Target: DUF4469 domain-containing protein from *Bacteroides*; the sequence may be one domain of it.

Target sequence: MKWIKTESLLMEGLIVPSITGVCDLQSGLTDGTITPCAQLLVSGKHLDMVGLGSIRLCLVSATECQHVIEIAEVYRHTVTQVIVSIPVLEAGEYFPAVEVLREGKESAVYMLPVSWVVKT

Starting binder sequence: SRLRRYLRALRQNIELVARLARTEREASRAIGSIARLFTLALGSPEFVREAEREMERGRRLHRRFKALEAAQ

Predicted structure:
Amino acid sequence: MKWIKTESLLMEGLIVPSITGVCDLQSGLTDGTITPCAQLLVSGKHLDMVGLGSIRLCLVSATECQHVIEIAEVYRHTVTQVIVSIPVLEAGEYFPAVEVLREGKESAVYMLPVSWVVKT
Amino acid sequence: SRLRRYLRALRQNIELVARLARTEREASRAIGSIARLFTLALGSPEFVREAEREMERGRRLHRRFKALEAAQ
């Protein structure tokens, strides 16, 4: 059933992922303030877009949008939850994002429509 | 400004889905979903008008990508 559903989404339409919540597991904050090197519990919808090919979780600087930062440590990745460690980050605003890696084509970045803040 | 940053992100996402979508229906659905999500996230009336403009631009981009694809 799960396999058929994923294959159907690829054939019938483009489904966009979204984030509904984040919790910084180090600080306990849920307002989008994140701590460098902390673990985050991220809740959302359609977060397992594996069927579109290879994806990579990342952060994009809101002020330097060409600056894509890989999230290398992923501990959980389901349709509704992601648990990650975020890297060392400078203070600023970031969009959580998904890099879509397509064979034979230039990769592209989809920014999830929330922003997270690293404070000074 | 936060409005400007969100509009930039919206435009980028729309361009991505306009390129990925296989049909006009698929493009319009994905573009609409993205715009609704950003509108909810920002919560600004000014954003809605700009988002509608970006959606129309995205639909035009999709048609352009399909035309280029057909030309080989």

Every structure and every binding effect described here is computed by a model, and none of it has been measured in an experiment.

### Design 1: Val17→Ala

The mutation is in helix 1 of the binder, where Val17 packs against the target's Leu14. Alanine keeps the position nonpolar but makes it smaller. The design is predicted to destabilize the complex strongly, so the starting binder remains the reference. Ala17 now only grazes the target's Met11, and the whole pose shifts. In helix 2, Ile34 loses Val16 of the target, and Leu37 loses Ser18 and Pro113. The likely reason is that alanine is too small to fill the space beside Leu14.

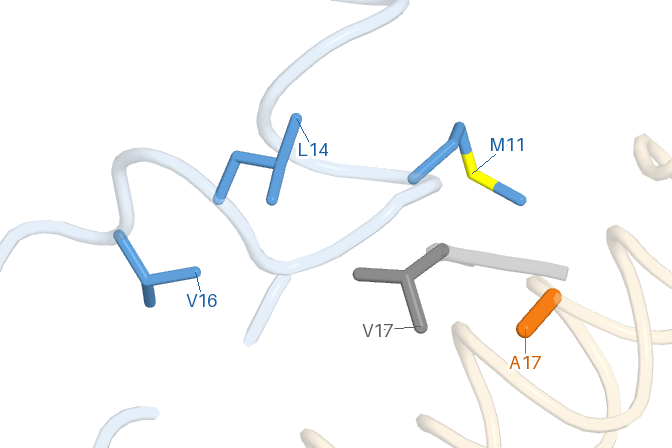
Val17→Ala in close-up, with the old side chain in gray, the new one in orange, and the target's Met11, Leu14 and Val16 in blue. Dashes in these pictures mark polar contacts in a single prediction; the text follows the consensus of the predictions, so the two can differ.

### Design 2: Val17→Tyr/Ala30→Ile

Here the same position gets a larger side chain, and so does Ala30 in helix 2. In the reference both residues pack on the target's Leu14. Predicted binding is greatly reduced, and the reference stands. The model finds no reliable placement for this variant, so there are no new contacts to interpret. Extra bulk around Leu14 may be hard to accommodate, but the pair cannot show which mutation matters more.

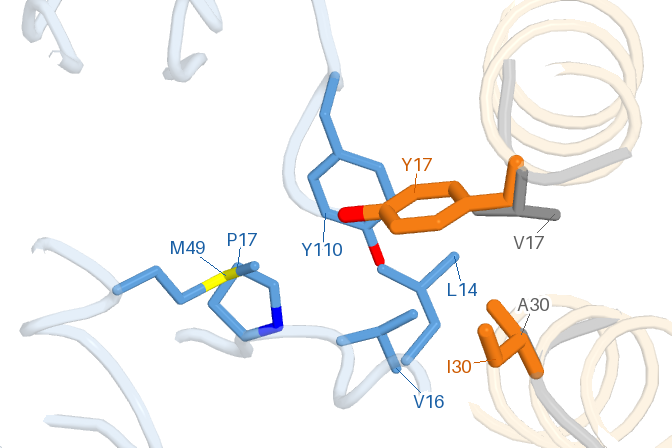
Val17→Tyr and Ala30→Ile laid onto the reference pose, with the target's Leu14, Val16, Pro17, Met49 and Tyr110.

### Design 3: Leu37→Asp

Leu37 sits in helix 2 and packs on the target's Ser18 and Pro113. Aspartate replaces that greasy side chain with a shorter, charged one. This design comes out ahead in the prediction and becomes the new reference. Asp37 keeps Pro113 but gives up Ser18, while the binder's Ala41 gains packing on Pro113. In helix 1, Ala9 loses Phe95 and Gln12 loses Met111. These contacts do not account for the gain. At most, they suggest that this spot does not depend on a large hydrophobic residue.

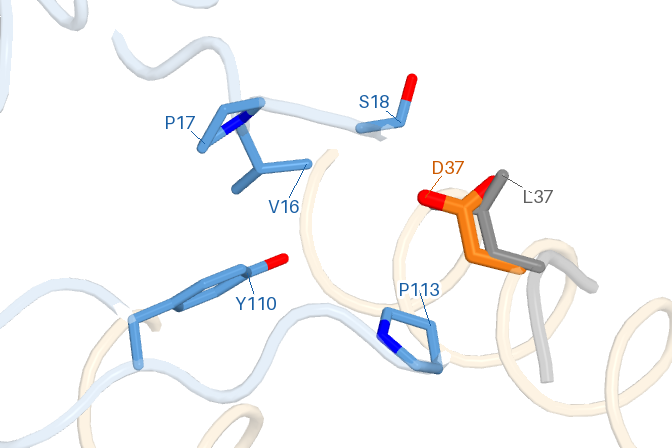
Leu37→Asp in close-up, with the target's Val16, Pro17, Ser18, Tyr110 and Pro113.

### Design 4: Glu15→Asp

Glu15 is in helix 1 and has no steady contact with the target. Aspartate keeps the negative charge on a shorter side chain. Predicted binding is essentially unchanged, and the reference is kept. Asp15 makes no steady contact either. Elsewhere, Tyr6 gains a hydrogen bond to the backbone of the target's Ser115 and Ala9 packs on Phe95, while Ala41 loses Pro113. A like-charged swap away from the target would be expected to matter little.

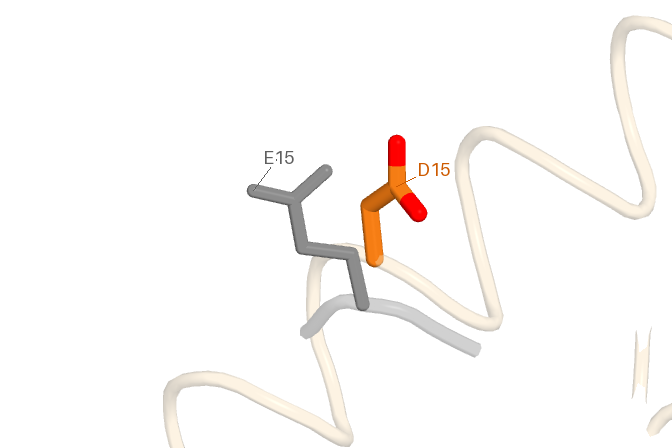
Glu15→Asp in close-up, with no target residue close enough to be drawn.

### Design 5: Arg5→Tyr/Ala21→Lys/Ala30→Gly

Three binder positions change together. Arg5, in helix 1, packs on the target's Ala62, hydrogen-bonds to its backbone and forms a salt bridge with Glu93. Ala21, in the loop after that helix, just brushes Leu14, and Ala30 packs on Leu14. The predicted effect is strongly negative, so the reference does not change. The binding pose is too uncertain to give new contacts. One plausible contributor is the loss of Arg5's positive charge opposite Glu93, since tyrosine cannot replace that salt bridge, but the three mutations are not separated.

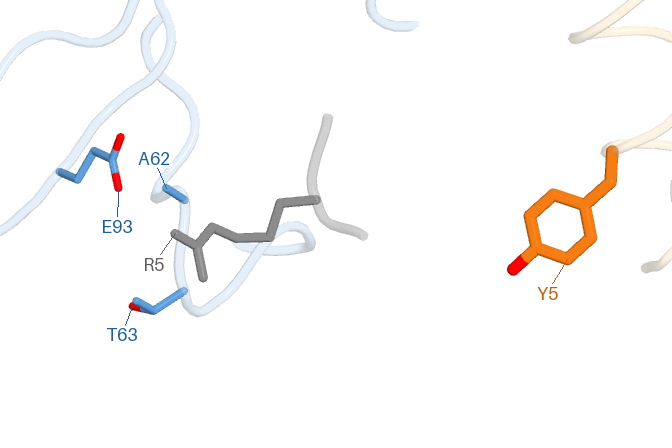
Arg5→Tyr laid onto the reference pose, with the target's Ala62, Thr63 and Glu93.

### Design 6: Leu3→His/Gln12→His

Both mutations are in helix 1. Leu3 has no steady target contact, and Gln12 comes only marginally close to the target's Val109. The pair is predicted to diminish binding, and the reference carries on. That is surprising from the contacts alone: His12 hydrogen-bonds to the backbone of Val109 and packs on Met111, and Tyr6, Arg8 and Ala9 also pick up contacts. The one listed loss is Ala41 against Pro113, which also disappears in the neutral Glu15→Asp design. The contacts therefore leave this result unexplained.

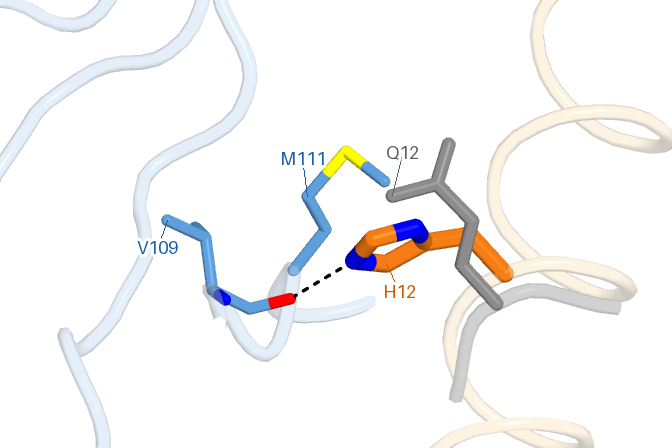
Gln12→His in close-up, with the target's Val109 and Met111.

### Design 7: Ser33→Tyr/Asp37→Met

This design changes two helix 2 positions. Ser33 lightly touches the target's Val16, and Asp37 packs on Pro113. The variant falls far behind in the prediction, leaving the reference in place. No dependable pose emerges, so the fate of either contact is unknown. Methionine makes position 37 hydrophobic again, which may be unfavorable, but the much larger residue at position 33 could equally be responsible.

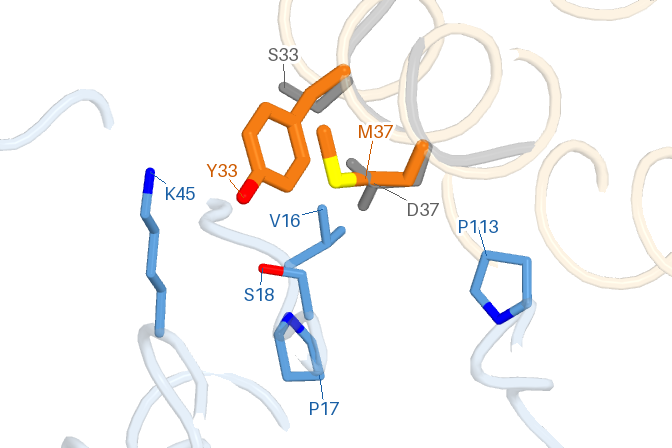
Ser33→Tyr and Asp37→Met laid onto the reference pose, with the target's Val16, Pro17, Ser18, Lys45 and Pro113.

### Design 8: Leu20→Ile/Arg29→Glu/Ala30→Leu

Leu20 at the end of helix 1 and Ala30 in helix 2 both pack on the target's Leu14, while Arg29 hydrogen-bonds to that residue's backbone. The combination is predicted to destabilize the complex severely, and the reference holds. Ile20 packs on the target's Glu7 and Met11 instead, Leu30 moves to Met11, and Glu29 makes no steady contact. Val17 loses Leu14 as well. New contacts from Arg5 and Tyr6 do not compensate. The likely problem is the broad loss of contact with Leu14, though no single mutation can be blamed.

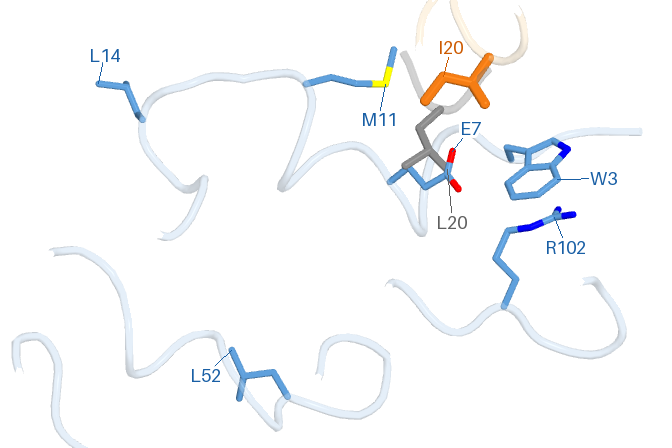
Leu20→Ile in close-up, with the target's Trp3, Glu7, Met11, Leu14, Leu52 and Arg102.

### Design 9: Asn13→Ile/Glu26→Arg/Phe38→Leu

In helix 1, Asn13 packs on the target's Tyr110 and Met111 and hydrogen-bonds to the backbone of Met111. In helix 2, Glu26 packs on Gly13 and Phe38 packs on Pro113. Predicted binding drops sharply, with no change of reference. The model cannot place the variant with confidence. Isoleucine's side chain cannot form the hydrogen bond that Asn13 provides, which may contribute, but two other contact residues change as well.

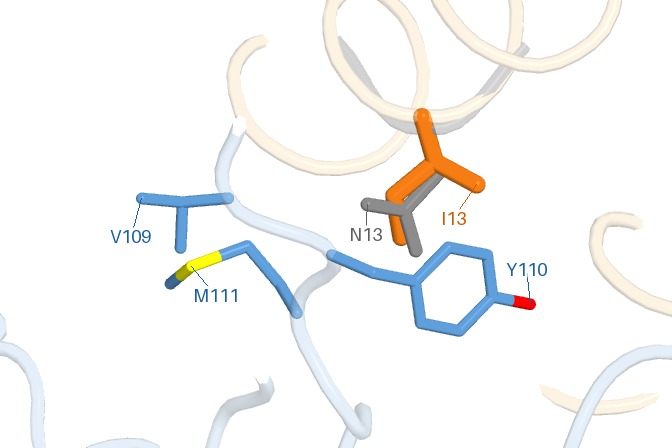
Asn13→Ile laid onto the reference pose, with the target's Val109, Tyr110 and Met111.

### Design 10: Asn13→Thr/Asp37→Met

Asn13 is again replaced, this time by a smaller residue that can still hydrogen-bond. Asp37, which packs on the target's Pro113, becomes methionine. The prediction is again strongly unfavorable, and the reference survives. With no trustworthy pose, it is unclear whether Thr13 can reach the backbone of Met111. Its different size and shape may not suit the site, but the mutation at position 37 prevents a clean conclusion.

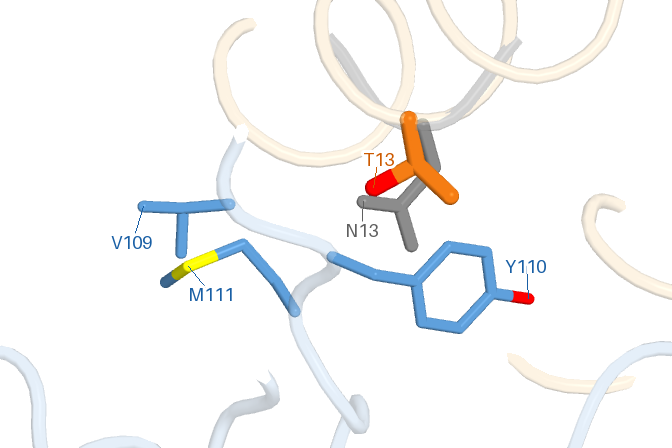
Asn13→Thr laid onto the reference pose, with the target's Val109, Tyr110 and Met111.

### Design 11: Arg19→Val/Phe38→Glu

Arg19, in helix 1, lies near the target's Arg102, so two positive charges are close together. Phe38, in helix 2, packs on Pro113. Valine removes one of those charges, while glutamate puts a charge where there was an aromatic ring. The design is predicted to weaken the complex markedly, so it is not carried forward. Its pose remains unresolved. Losing the nonpolar surface of Phe38 beside Pro113 is a reasonable suspect, but the effect of Arg19→Val is not isolated.

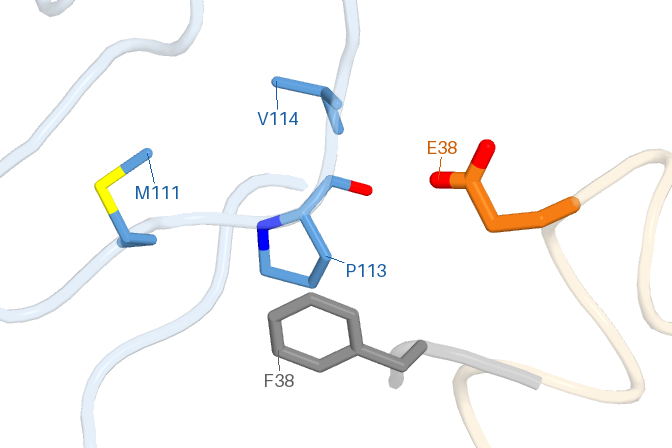
Phe38→Glu laid onto the reference pose, with the target's Met111, Pro113 and Val114.

### Design 12: Val17→Asp/Ile34→Met

Val17 packs on the target's Leu14, and Ile34 packs on Val16 and Tyr110. The first mutation introduces a negative charge, while the second keeps a hydrophobic side chain but changes its shape. This version comes out far behind in the prediction, and the reference is retained. No clear binding arrangement is found. A charged residue is a poor match for Leu14, which probably contributes, though the change at Ile34 may matter too.

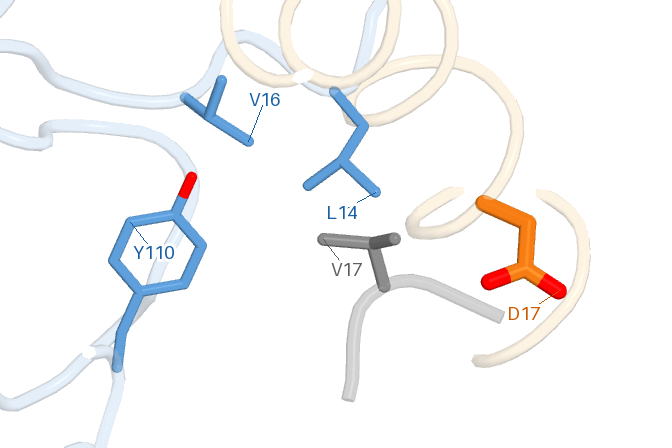
Val17→Asp laid onto the reference pose, with the target's Leu14, Val16 and Tyr110.

### Design 13: Arg22→Tyr

Arg22 is in the loop between helices 1 and 2, with only a fleeting touch on the target's Gly13. Tyrosine exchanges its positive charge for an aromatic ring. Predicted binding is reduced, so the reference stays put. Tyr22 has no steady target contact. Ala9 gains Phe95 and Ala41 loses Pro113, the same two shifts seen in the neutral Glu15→Asp design. These small changes do not explain the decline.

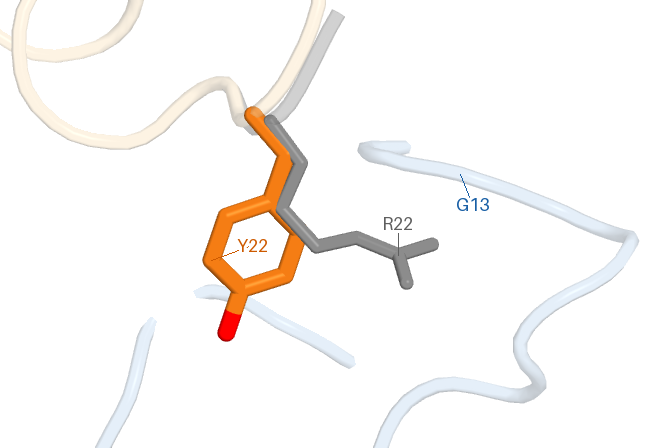
Arg22→Tyr in close-up, with the target's Gly13.

### Design 14: Leu10→Met/Leu16→Ile/Ser44→Thr

Of these three residues, only Leu16 touches the target steadily, packing from helix 1 on Ala108 and Tyr110. Leu10 is also in helix 1, and Ser44 is in the loop after helix 2. Together the mutations are predicted to boost binding, and this design is the new reference. Ile16 keeps both contacts, Met10 and Thr44 still have none, and Leu20 gains packing on the target's Leu52. That extra hydrophobic contact may help, but the credit cannot be assigned to any one mutation.

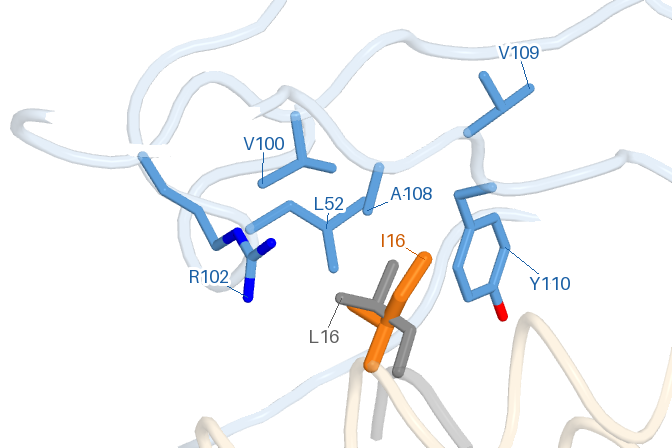
Leu16→Ile in close-up, with the target's Leu52, Val100, Arg102, Ala108, Val109 and Tyr110.

### Design 15: Ala9→Tyr/Val48→Arg

Ala9, in helix 1, packs on the target's Met111. Val48, in helix 3, has no steady target contact. The pair is predicted to stabilize the complex further and replaces the reference. Tyr9 packs on both Phe95 and Met111, while Arg5 gains packing on Phe95 and Asp37 on Pro113. A larger aromatic side chain plausibly offers more surface to Phe95 and Met111. Arg48 still makes no steady contact, but its share of the gain is not tested separately.

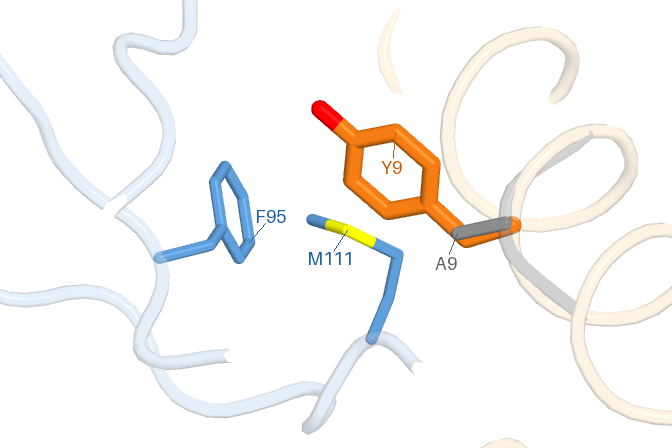
Ala9→Tyr in close-up, with the target's Phe95 and Met111.

### Design 16: Arg25→Tyr/Asp37→Leu

Arg25, in helix 2, forms a salt bridge with the target's Glu12. Asp37 packs on Pro113, and this mutation restores the leucine of the starting binder. The predicted effect is heavily negative, and the reference keeps its place. The model gives no firm pose. Tyrosine cannot supply the positive charge that pairs with Glu12, so that loss may contribute, alongside the reversal at position 37.

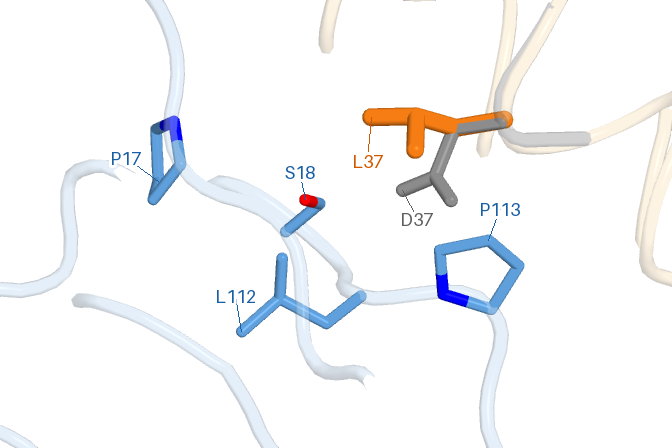
Asp37→Leu laid onto the reference pose, with the target's Pro17, Ser18, Leu112 and Pro113.

### Design 17: Gln12→Val/Arg22→Asn/Glu26→Tyr

In the current reference, Gln12 hydrogen-bonds to the backbone of the target's Val109, and Arg22 still only skims Gly13. Glu26 packs on Leu14 and hydrogen-bonds to the backbone of Gly13, despite lying near the like-charged Glu12. Predicted binding collapses relative to the reference, which remains unchanged. The new contacts cannot be read reliably. Valine's side chain cannot hydrogen-bond as Gln12 does, which is one possible cause among three mutations.

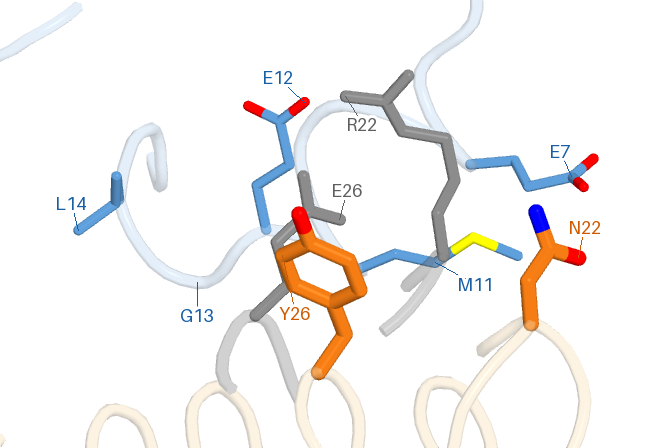
Glu26→Tyr and Arg22→Asn in close-up, with the target's Glu7, Met11, Glu12, Gly13 and Leu14.

### Design 18: Leu20→Phe/Arg25→Lys/Glu26→Tyr

Leu20 packs on the target's Leu14 and Leu52, Arg25 pairs with Glu12, and Glu26 contacts Gly13 and Leu14. Lysine preserves the positive charge at position 25, while the other two positions receive aromatic rings. The design is predicted to be much less favorable, so the reference persists. Once more, there is no settled pose. The added bulk at positions 20 and 26 may fit poorly, but the individual effects remain mixed.

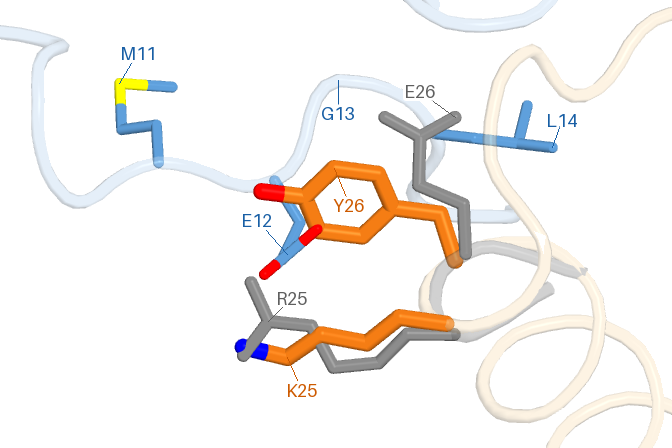
Glu26→Tyr and Arg25→Lys laid onto the reference pose, with the target's Met11, Glu12, Gly13 and Leu14.

### Design 19: Glu26→Leu

This time Glu26 changes alone. It packs on the target's Leu14 and hydrogen-bonds to the backbone of Gly13, with Glu12 close by. Leucine removes the charge and is predicted to destabilize the complex greatly, so the reference is not replaced. Leu26 packs on Glu12 instead. Leu20 loses Leu14 and Leu52 and shifts to the target's Leu10, while Ile16 loses Val109. The likely reason is that leucine's side chain cannot make the hydrogen bond to Gly13. Easing the charge clash with Glu12 does not make up for it.

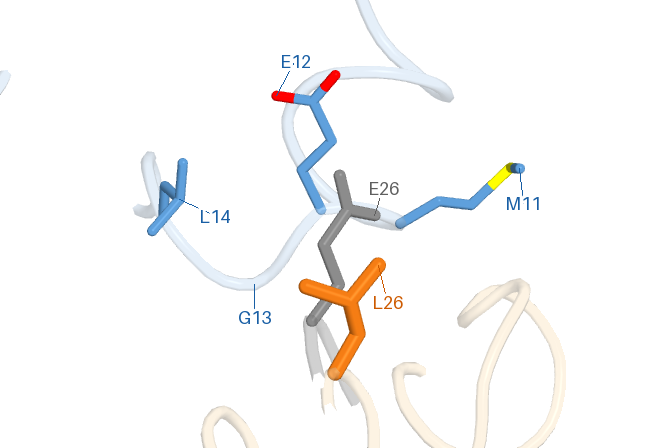
Glu26→Leu in close-up, with the target's Met11, Glu12, Gly13 and Leu14.

### The best design overall

The best prediction belongs to the Ala9→Tyr/Val48→Arg design, which also carries Leu37→Asp and Leu10→Met/Leu16→Ile/Ser44→Thr. It is predicted to bind far better than the starting binder.

Final binder sequence: SRLRRYLRYMRQNIEIVARLARTEREASRAIGSIARDFTLALGTPEFRREAEREMERGRRLHRRFKALEAAQ

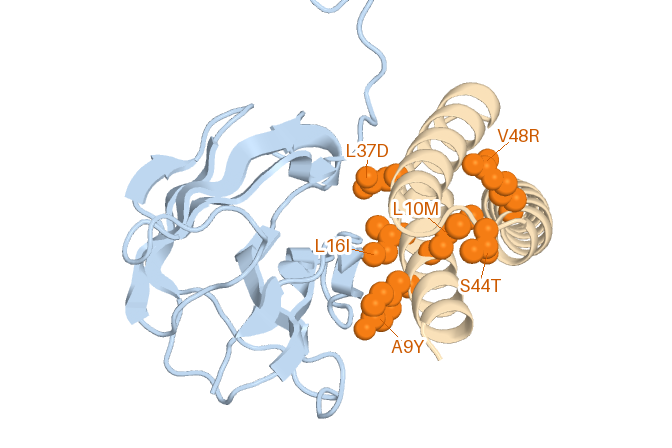
The whole final complex, with the target in pale blue, the binder in pale orange, and the side chains that differ from the start shown as orange spheres.

### What this target wants from a binder

The predictions favor a compact hydrophobic residue at position 17, against the target's Leu14. Alanine alone is strongly unfavorable there, and the designs with tyrosine or aspartate also fail, though each has a partner mutation. Leu20 and Ala30 share this patch, and every design that changes either one does badly, always in combination.

Next to it, Glu26 is worth keeping for its hydrogen bond to the backbone of Gly13. The leucine result is clean, while the arginine and tyrosine results are mixed with other changes. Arg25 offers a matching charge to Glu12, but even the lysine version fails in company, so its own contribution is unsettled.

Along helix 1, the final model favors Tyr9 against Phe95 and Met111, Asn13 with its hydrogen bond to the backbone of Met111, and Ile16 against Ala108, Val109 and Tyr110. Gln12 adds a hydrogen bond to the backbone of Val109. The support for each of these comes from combined mutations. Arg5 ends up packing on Phe95, so its earlier salt bridge with Glu93 is not a firm requirement.

At position 37, aspartate beats leucine in a clean comparison, and later returns to leucine or methionine do poorly alongside other mutations. Phe38 beside Pro113 and Ile34 beside Val16 and Tyr110 are sensible to keep, with the same caution.

What to avoid, then, is shrinking Val17, replacing Glu26 with a greasy residue, or assuming that more hydrophobic surface always helps. Contact with the target is not a complete guide either: Arg22→Tyr is unfavorable although Arg22 hardly meets the target, and Gln12→His, paired with Leu3→His, gains contacts and still loses ground.